User: The target is corrinoid adenosyltransferase from Mycoplasmatota.

Target sequence: MNYYTRTGDQMTTSVITKRVYKNHPLVECLGTIDELQSHLMLCTHYVDEKKQDLLKNLAASFFSYSADLIGVGSCRMTEDNVLALEKSVDEISQTLPKQQGFLLPGTTLANAQIHIARTVARRLERTLVTYARKKTIPAVLLKYINRVSDLLYVLARSVE

Starting binder: MSIKEEVIEELLKIYDVVQSSKDKEELYKEFERAVGGRGLDVLDVLFNSKSREEAREKAKNNPEVLKRIPIIIAIYYGLAD

A model of the two together, with the target as the first chain:
Amino acid sequence: MNYYTRTGDQMTTSVITKRVYKNHPLVECLGTIDELQSHLMLCTHYVDEKKQDLLKNLAASFFSYSADLIGVGSCRMTEDNVLALEKSVDEISQTLPKQQGFLLPGTTLANAQIHIARTVARRLERTLVTYARKKTIPAVLLKYINRVSDLLYVLARSVE
Amino acid sequence: MSIKEEVIEELLKIYDVVQSSKDKEELYKEFERAVGGRGLDVLDVLFNSKSREEAREKAKNNPEVLKRIPIIIAIYYGLAD
Repeated sequence: MNYYTRTGDQMTTSVITKRVYKNHPLVECLGTIDELQSHLMLCTHYVDEKKQDLLKNLAASFFSYSADLIGVGSCRMTEDNVLALEKSVDEISQTLPKQQGFLLPGTTLANAQIHIARTVARRLERTLVTYARKKTIPAVLLKYINRVSDLLYVLARSVE
Repeated sequence: MSIKEEVIEELLKIYDVVQSSKDKEELYKEFERAVGGRGLDVLDVLFNSKSREEAREKAKNNPEVLKRIPIIIAIYYGLAD
């Protein structure tokens, strides 16, 4: 096709009008990441200083996560990031009392807020899988979000 | 260069395109439709900043803008492909 204008105005305008709706799977992923980050930061107001630092670092990691998802810059999320989450899960799990029956989520305000963040993390994983059907993404991103759900579960347990 | 700086530099490339556009009003409407209400603060940076440096400072100094920049980048580059 030799009818292709090289002007920035026409190319930019035509491309935008033809391709993107607000429910595009990538936009949904990024919107859900934004929502998750907000919930993680909300949780920091309900927990002790050590847990605040964990949650702040987790929220900050999702900026690098988003950049990797859209391909901006060098890939920064690595298997070491997943291993660090696994280490945190193990450390927090060791502090948890043995459960001997059913556990009702949301028994404290802190627990309730963290469970909400966990449900958003689980929704992000689902939206990311939907996007991944159409576009190859770094496999570490799927591992990371899956482990974030585990981390939020044990963290919620720790503040019952 | 930090990942925040890399993301802001990408936004500033989009700022340059927006500011050189002959049809800014139409371009704004298309971005607004694509973001669906989320990211209007980033669109304000792109369309209403007086200079590249003002846009940079607005993005750098507003965490809500900063975290939403990837949405705008995705829309712009997804559309360009």

Expert: All structures and effects on binding here are computed estimates, untested by experiment.

User: What does phenylalanine in place of the binder's Pro70 do?

Expert: It is predicted to be helpful. Proline in helix 5 rests against the target's Phe63, Ser66 and Ile70. Phenylalanine keeps those partners and adds Leu30 and Ala67, probably filling this largely hydrophobic patch more fully. The binder shifts, and its Asp81 gains a salt bridge to target Lys18. This variant becomes the template for further mutations.

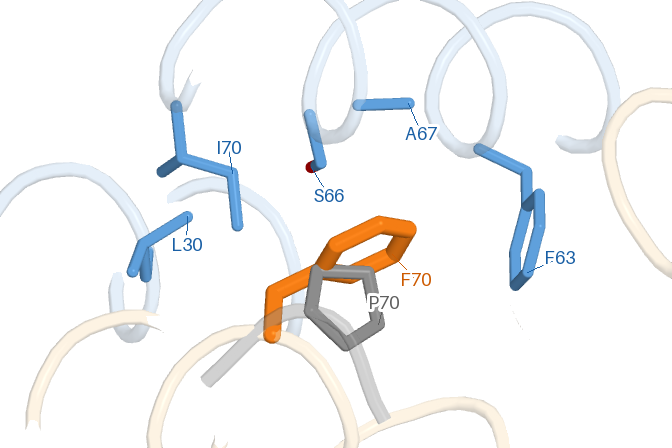
Phenylalanine (orange) in place of Pro70 (gray), with target Leu30, Phe63 and Ile70 in blue. These views use one predicted model apiece and draw its polar contacts as dashes; a bond that most other predictions lack is treated as absent in the text.

User: And tyrosine in place of Leu66, with isoleucine in place of Leu79?

Expert: This variant is predicted to bind far more weakly. In helix 5, tyrosine keeps leucine's contact with target Phe63, while position 79 trades target Ile70 for Ile16 and Arg19. The binder's Ile3 and Val7 lose Phe63, perhaps crowded out by tyrosine, though either mutation could be responsible.

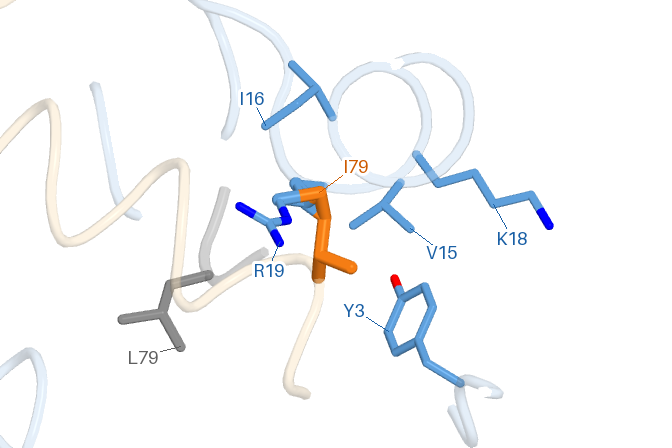
Isoleucine in place of Leu79 near target Ile16 and Arg19, with the old binder overlaid on the new pose.

User: What about asparagine in place of Ser21, leucine in place of Arg38 and histidine in place of Arg68?

Expert: Together they are predicted to be harmless, but bring no gain, so the template stays. Loop positions 21 and 38 have little contact before or after. In helix 5, histidine only grazes target Asp34, suggesting that the salt bridge Arg68 makes there is dispensable.

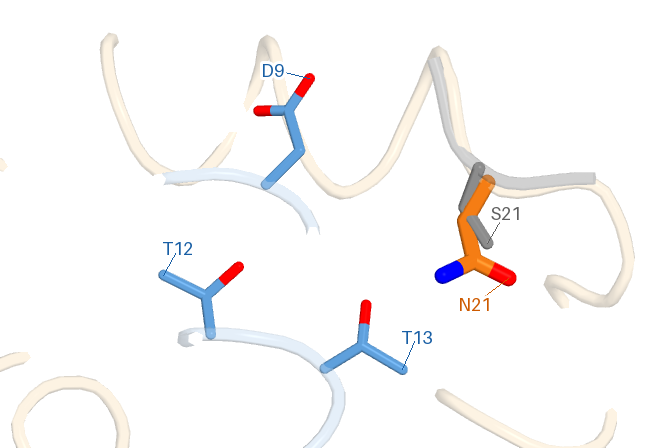
Asparagine in place of Ser21, near target Asp9, Thr12 and Thr13.

User: Alanine in place of Ser21, leucine in place of Lys22 and leucine in place of Phe70?

Expert: These are expected to hurt badly. The two loop positions hardly engage the target either way. Leu70 retains target Phe63, Ala67 and Ile70 but loses Leu30 and Ser66, and the binder moves. Underfilling that patch is a plausible cause, though it is not isolated here.

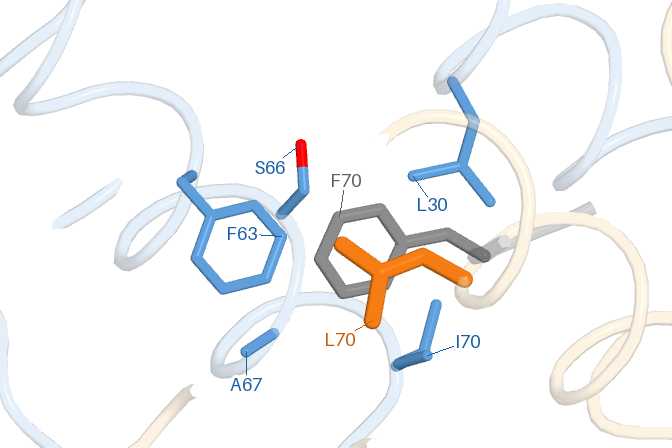
Leucine in place of Phe70, with target Leu30, Phe63 and Ile70.

User: How about asparagine in place of Ile3 and arginine in place of Ala80?

Expert: The pair is predicted to bind worse. In helix 1, Ile3 lies against target Phe63, Ala67 and Arg76, whereas asparagine hydrogen-bonds to Ser64 and meets Cys75. In helix 5, arginine gives up alanine's contact with target His24. The polar replacements seem to compensate poorly for the lost packing.

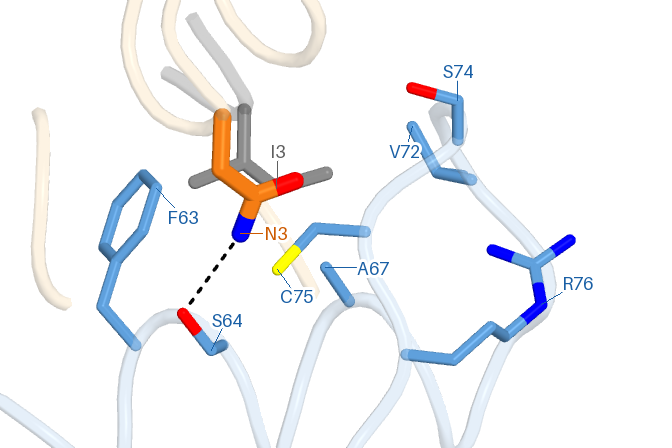
Asparagine in place of Ile3, with target Phe63, Ser64 and Cys75.

User: Leucine in place of Val17, isoleucine in place of Val45 and asparagine in place of Asp81?

Expert: This variant is inferior by the score. Position 17 in helix 1 loosens from target Thr12, and position 45 in helix 3 stays off the interface. At the binder's tail, neutral asparagine still touches target Lys18 but loses the salt bridge and a backbone hydrogen bond to His24, which may contribute.

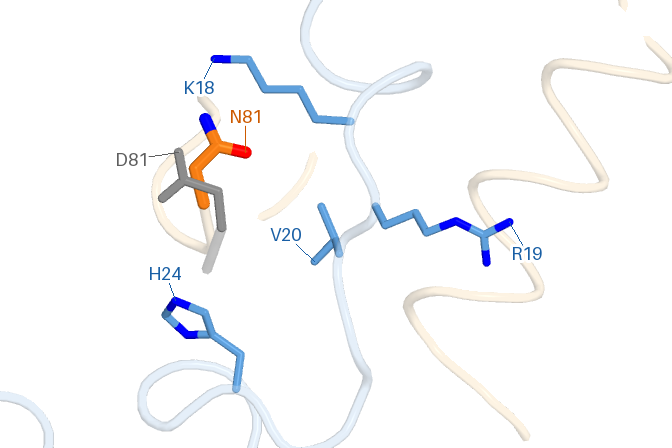
Asparagine in place of Asp81, with target Lys18 and His24.

User: What happens with aspartate in place of Glu10?

Expert: It is predicted to be very harmful. The shorter side chain in helix 1 keeps its charge but nearly loses contact with target Val72, and binder Asp81 loses its hydrogen bond to target His24. These small changes do not readily explain so large a drop.

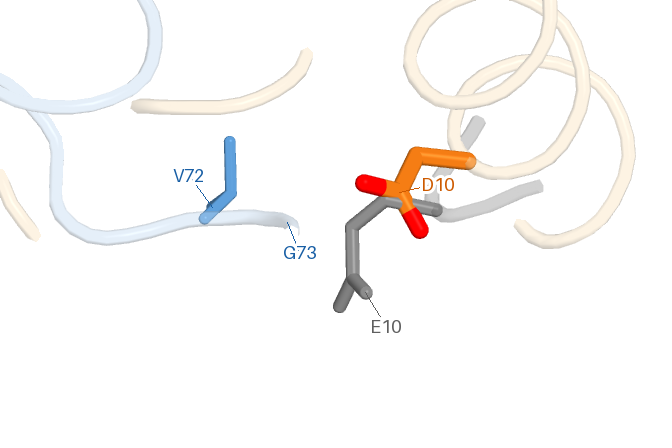
Aspartate in place of Glu10, with target Val72 and Gly73.

User: Serine in place of Lys22 and leucine in place of Ile69?

Expert: Weaker binding is predicted. Loop position 22 has no lasting contact either way, and position 69 in helix 5 loses only a glancing one with target Phe63. Binder Val7 also leaves Phe63, while binder Glu64 approaches the like-charged target Asp34, so the cost may be indirect.

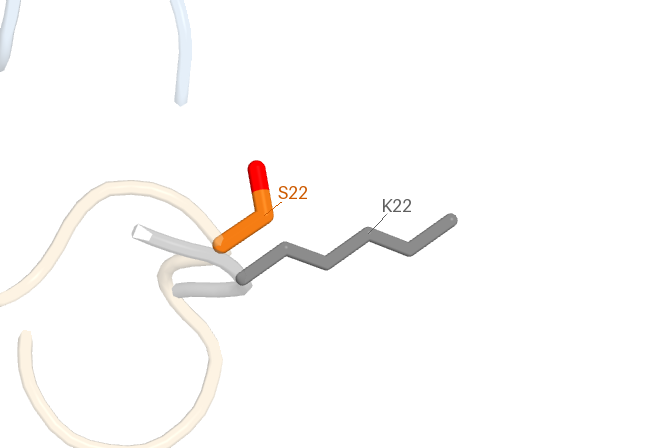
Serine in place of Lys22, with the old binder overlaid on the new pose and no target residue near enough to draw.

User: And proline in place of Ala74?

Expert: This is expected to hurt severely. Alanine in helix 5 lightly touches target Leu26, Leu30 and Ile70. With proline, the binder cannot be placed reliably, so its contacts are unknown. Proline lacks the amide hydrogen used in helical hydrogen bonds and may distort this helix.

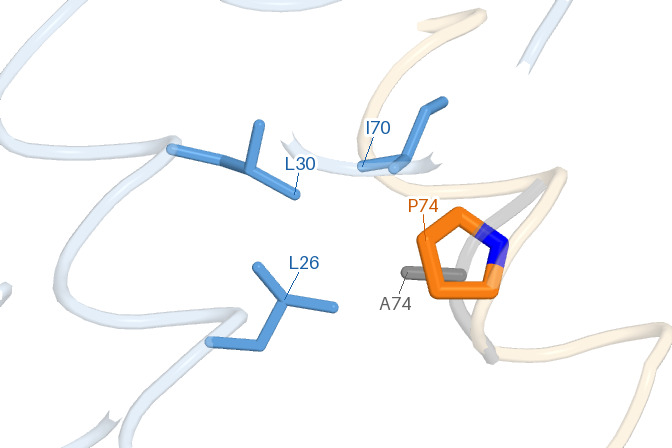
Proline in place of Ala74, with target Leu26, Leu30 and Ile70.

User: Leucine in place of Gly78 and methionine in place of Leu79?

Expert: This variant is predicted to bind more tightly and becomes the template. Where glycine has no stable contact, Leu78 in helix 5 nestles against target Val20, His24 and Leu26. Position 79 leaves target Ile70 for Ile16 and Val20, and its backbone hydrogen-bonds with those of Thr17 and Lys18. The binder shifts, pairing its Glu30 with target Arg19. Together the mutations appear to secure this target loop through nonpolar packing and backbone pairing.

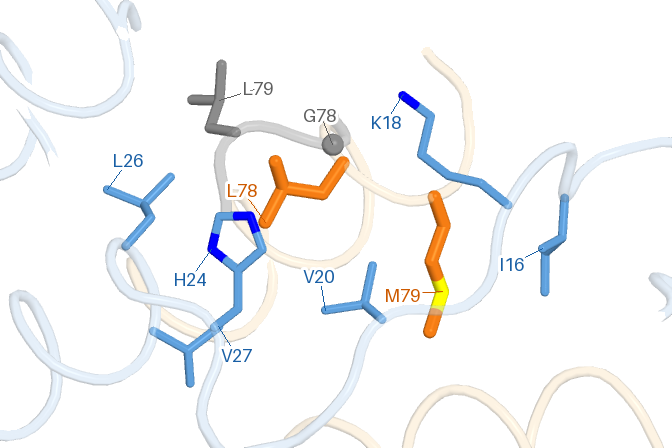
Leucine in place of Gly78 and methionine in place of Leu79 near target Ile16, Val20 and Leu26, with the old binder overlaid on the new pose.

User: Isoleucine in place of Val17 and leucine in place of Glu30?

Expert: The pair is predicted to bind much worse. Position 17 loses target Val15. In helix 2, Glu30 lies against target Ile16 and forms a salt bridge with Arg19, while leucine meets only Val20. Binder Leu27 also loses Ile16, so the hold on this loop probably weakens in several places.

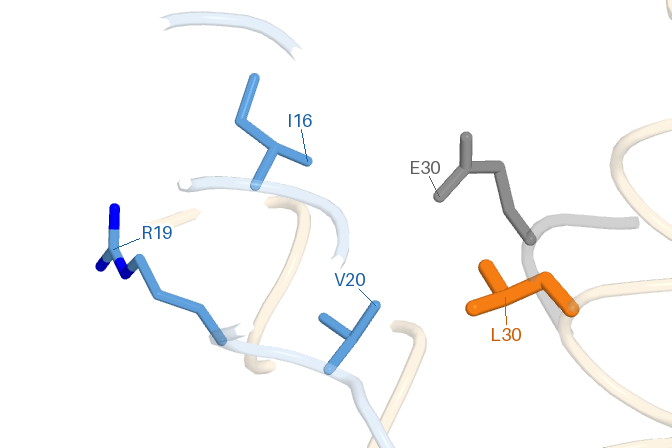
Leucine in place of Glu30, with target Ile16, Arg19 and Val20.

User: What about aspartate in place of Glu26 and alanine in place of Leu78?

Expert: They are predicted to be harmful. In helix 2, the shorter acid no longer reaches target Thr12. Alanine keeps target Val20 and His24 but misses Leu26, suggesting that side-chain reach matters at one or both positions.

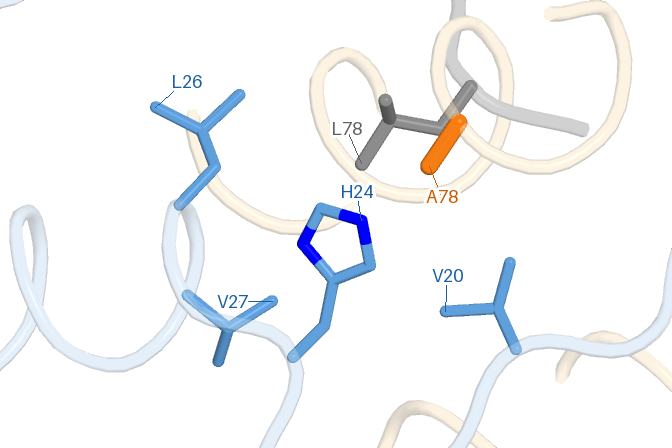
Alanine in place of Leu78, with target Val20, His24 and Leu26.

User: Alanine in place of Ile3, alanine in place of Glu26 and glycine in place of Leu78?

Expert: By the score, this variant is inferior. Position 3 swaps target Ala67 for Phe63, position 26 loses target Thr12, and glycine gives up leucine's packing, merely brushing target Lys18. The binder shifts and its Glu30 loses the salt bridge. Smaller side chains plausibly leave the interface underfilled.

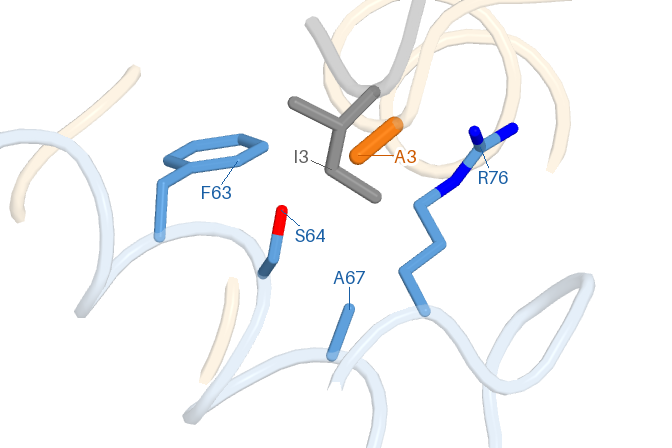
Alanine in place of Ile3, with target Phe63, Ala67 and Arg76.

User: Leucine in place of Ile3, glutamate in place of Arg33 and arginine in place of Lys67?

Expert: This combination is predicted to bind better and becomes the template. Leu3 keeps target Ala67 and exchanges Arg76 for Phe63, Ser64 and Cys75. In helix 2, replacing Arg33 removes a positive charge beside target Arg19, probably easing repulsion. In helix 5, Arg67 preserves lysine's salt bridge to target Asp34 and hydrogen bond to Ser38, and also bonds to the Asp34 backbone. Any of the three could account for the gain.

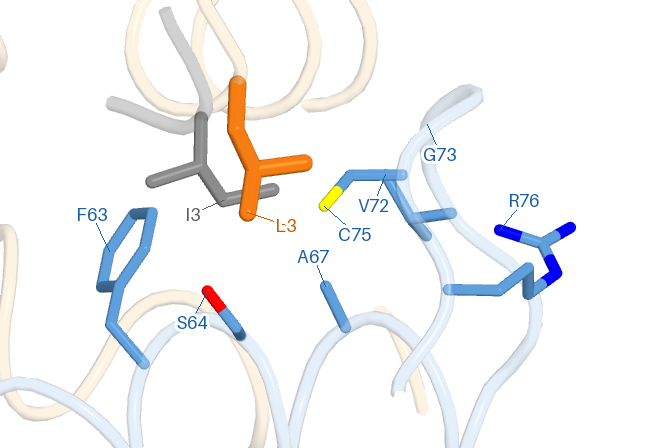
Leucine in place of Ile3, with target Phe63, Ser64, Ala67 and Cys75.

User: How about aspartate in place of Ala34 and tyrosine in place of Arg67?

Expert: Far weaker binding is predicted. The binder's new Asp34 in helix 2 keeps target Val20 and pairs with Arg19, but binder Glu30 loses that pairing. Tyrosine lies against target Leu30, Gly31 and Asp34 without arginine's salt bridge or hydrogen bonds. The pose changes, and the net loss of polar bonds may explain the decline.

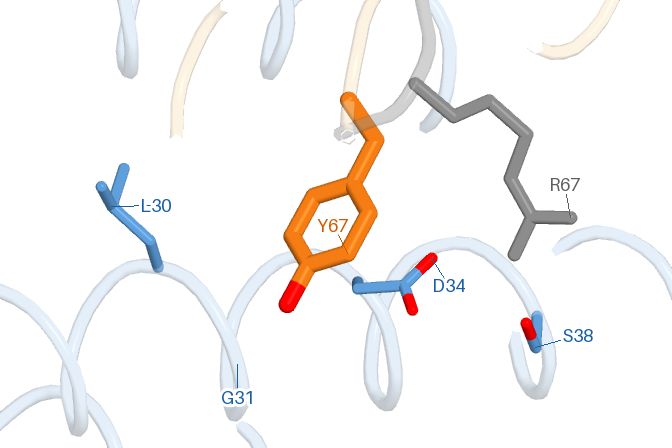
Tyrosine in place of Arg67, with target Leu30, Asp34 and Ser38.

User: Glutamine in place of Glu10, glutamine in place of Leu66 and glutamate in place of Ala74?

Expert: These are expected to hurt. Both glutamines keep their predecessors' contacts. Glu74 retains target Leu26 and gains a salt bridge to Arg6, but also presses against Leu30 and Ile70, while binder Phe70 loses Leu30. A charge among these hydrophobic residues may cost more than the bridge returns.

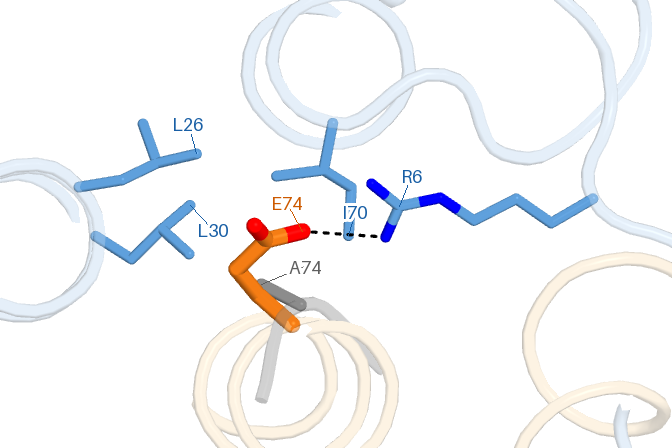
Glutamate in place of Ala74, with target Arg6, Leu26, Leu30 and Ile70.

User: And valine in place of Glu10?

Expert: It is predicted to be harmless, with no advantage, so the template stays. Valine only skims target Val72, just as aspartate does in an earlier template. Losing that packing is therefore unlikely, by itself, to explain aspartate's large penalty.

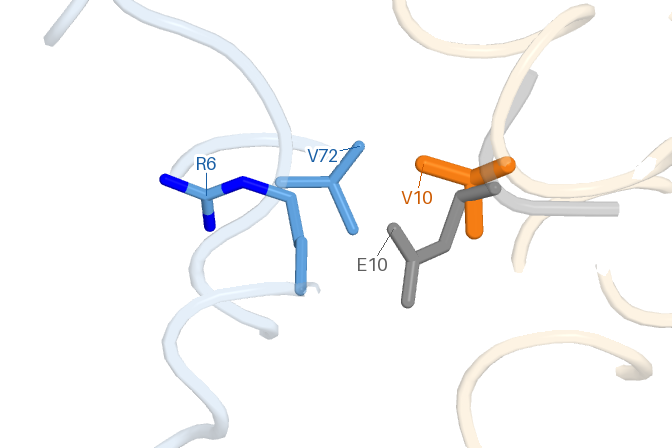
Valine in place of Glu10, with target Arg6 and Val72.

User: Lysine in place of Arg38, lysine in place of Arg67 and asparagine in place of Asp81?

Expert: This variant is predicted to bind worse. Arg38 bonds to target Glu28 and the Lys22 backbone, and Arg67 to target Asp34 and Ser38, but neither lysine holds a stable contact. Asparagine again loses the salt bridge to target Lys18. Since Lys67 does reach its partners in earlier designs, the loss may depend on the combination.

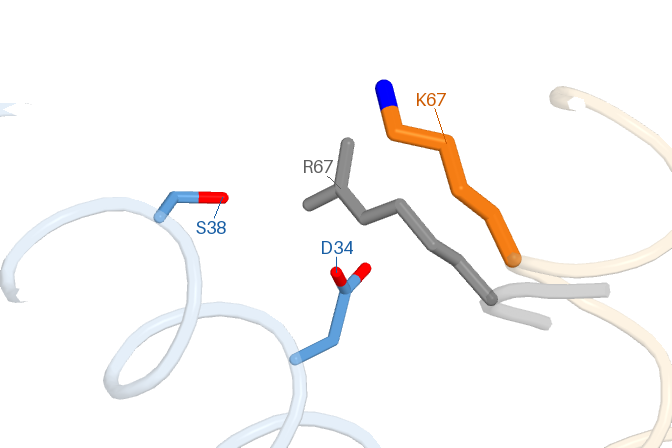
Lysine in place of Arg67, with target Asp34 and Ser38.

User: Which design is best overall?

Expert: The last template, whose mutations give it Leu3, Glu33, Arg67, Phe70, Leu78 and Met79. It is predicted to bind far better than the start, with a confidently modeled interface.

Final binder: MSLKEEVIEELLKIYDVVQSSKDKEELYKEFEEAVGGRGLDVLDVLFNSKSREEAREKAKNNPEVLRRIFIIIAIYYLMAD

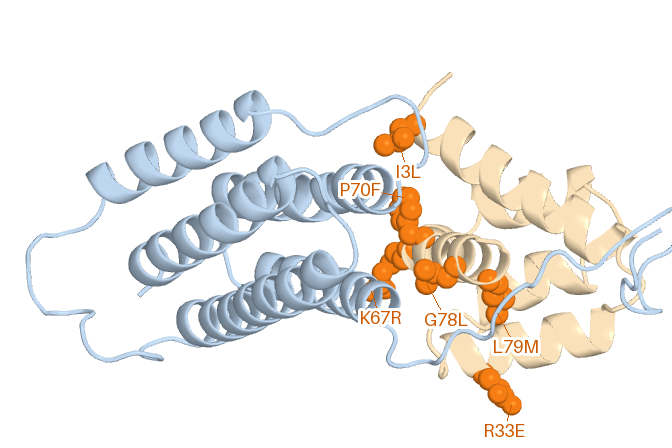
The final complex, with the target pale blue, the binder pale orange and side chains that differ from the start as orange spheres.

User: What does this target want from a binder?

Expert: The predictions favor hydrophobic packing led by helix 5. The clearest case, supported by a single mutation, is an aromatic ring at binder position 70, against target Leu30, Phe63 and Ile70. Combined mutations support sizable nonpolar side chains at 78 and 79, around target Ile16, Val20 and Leu26, and leucine at 3, beside target Phe63.

Around that core, they favor complementary charges: binder Arg67 facing target Asp34, binder Glu30 facing target Arg19, and binder Asp81 facing target Lys18, with no positive charge at binder position 33. These preferences are less certain because the mutations come in groups.

They disfavor proline at binder position 74 and aspartate at 10, and probably also glutamate at 74, smaller side chains at 70 or 78, and trading the salt bridges at 30 or 67 for packing alone.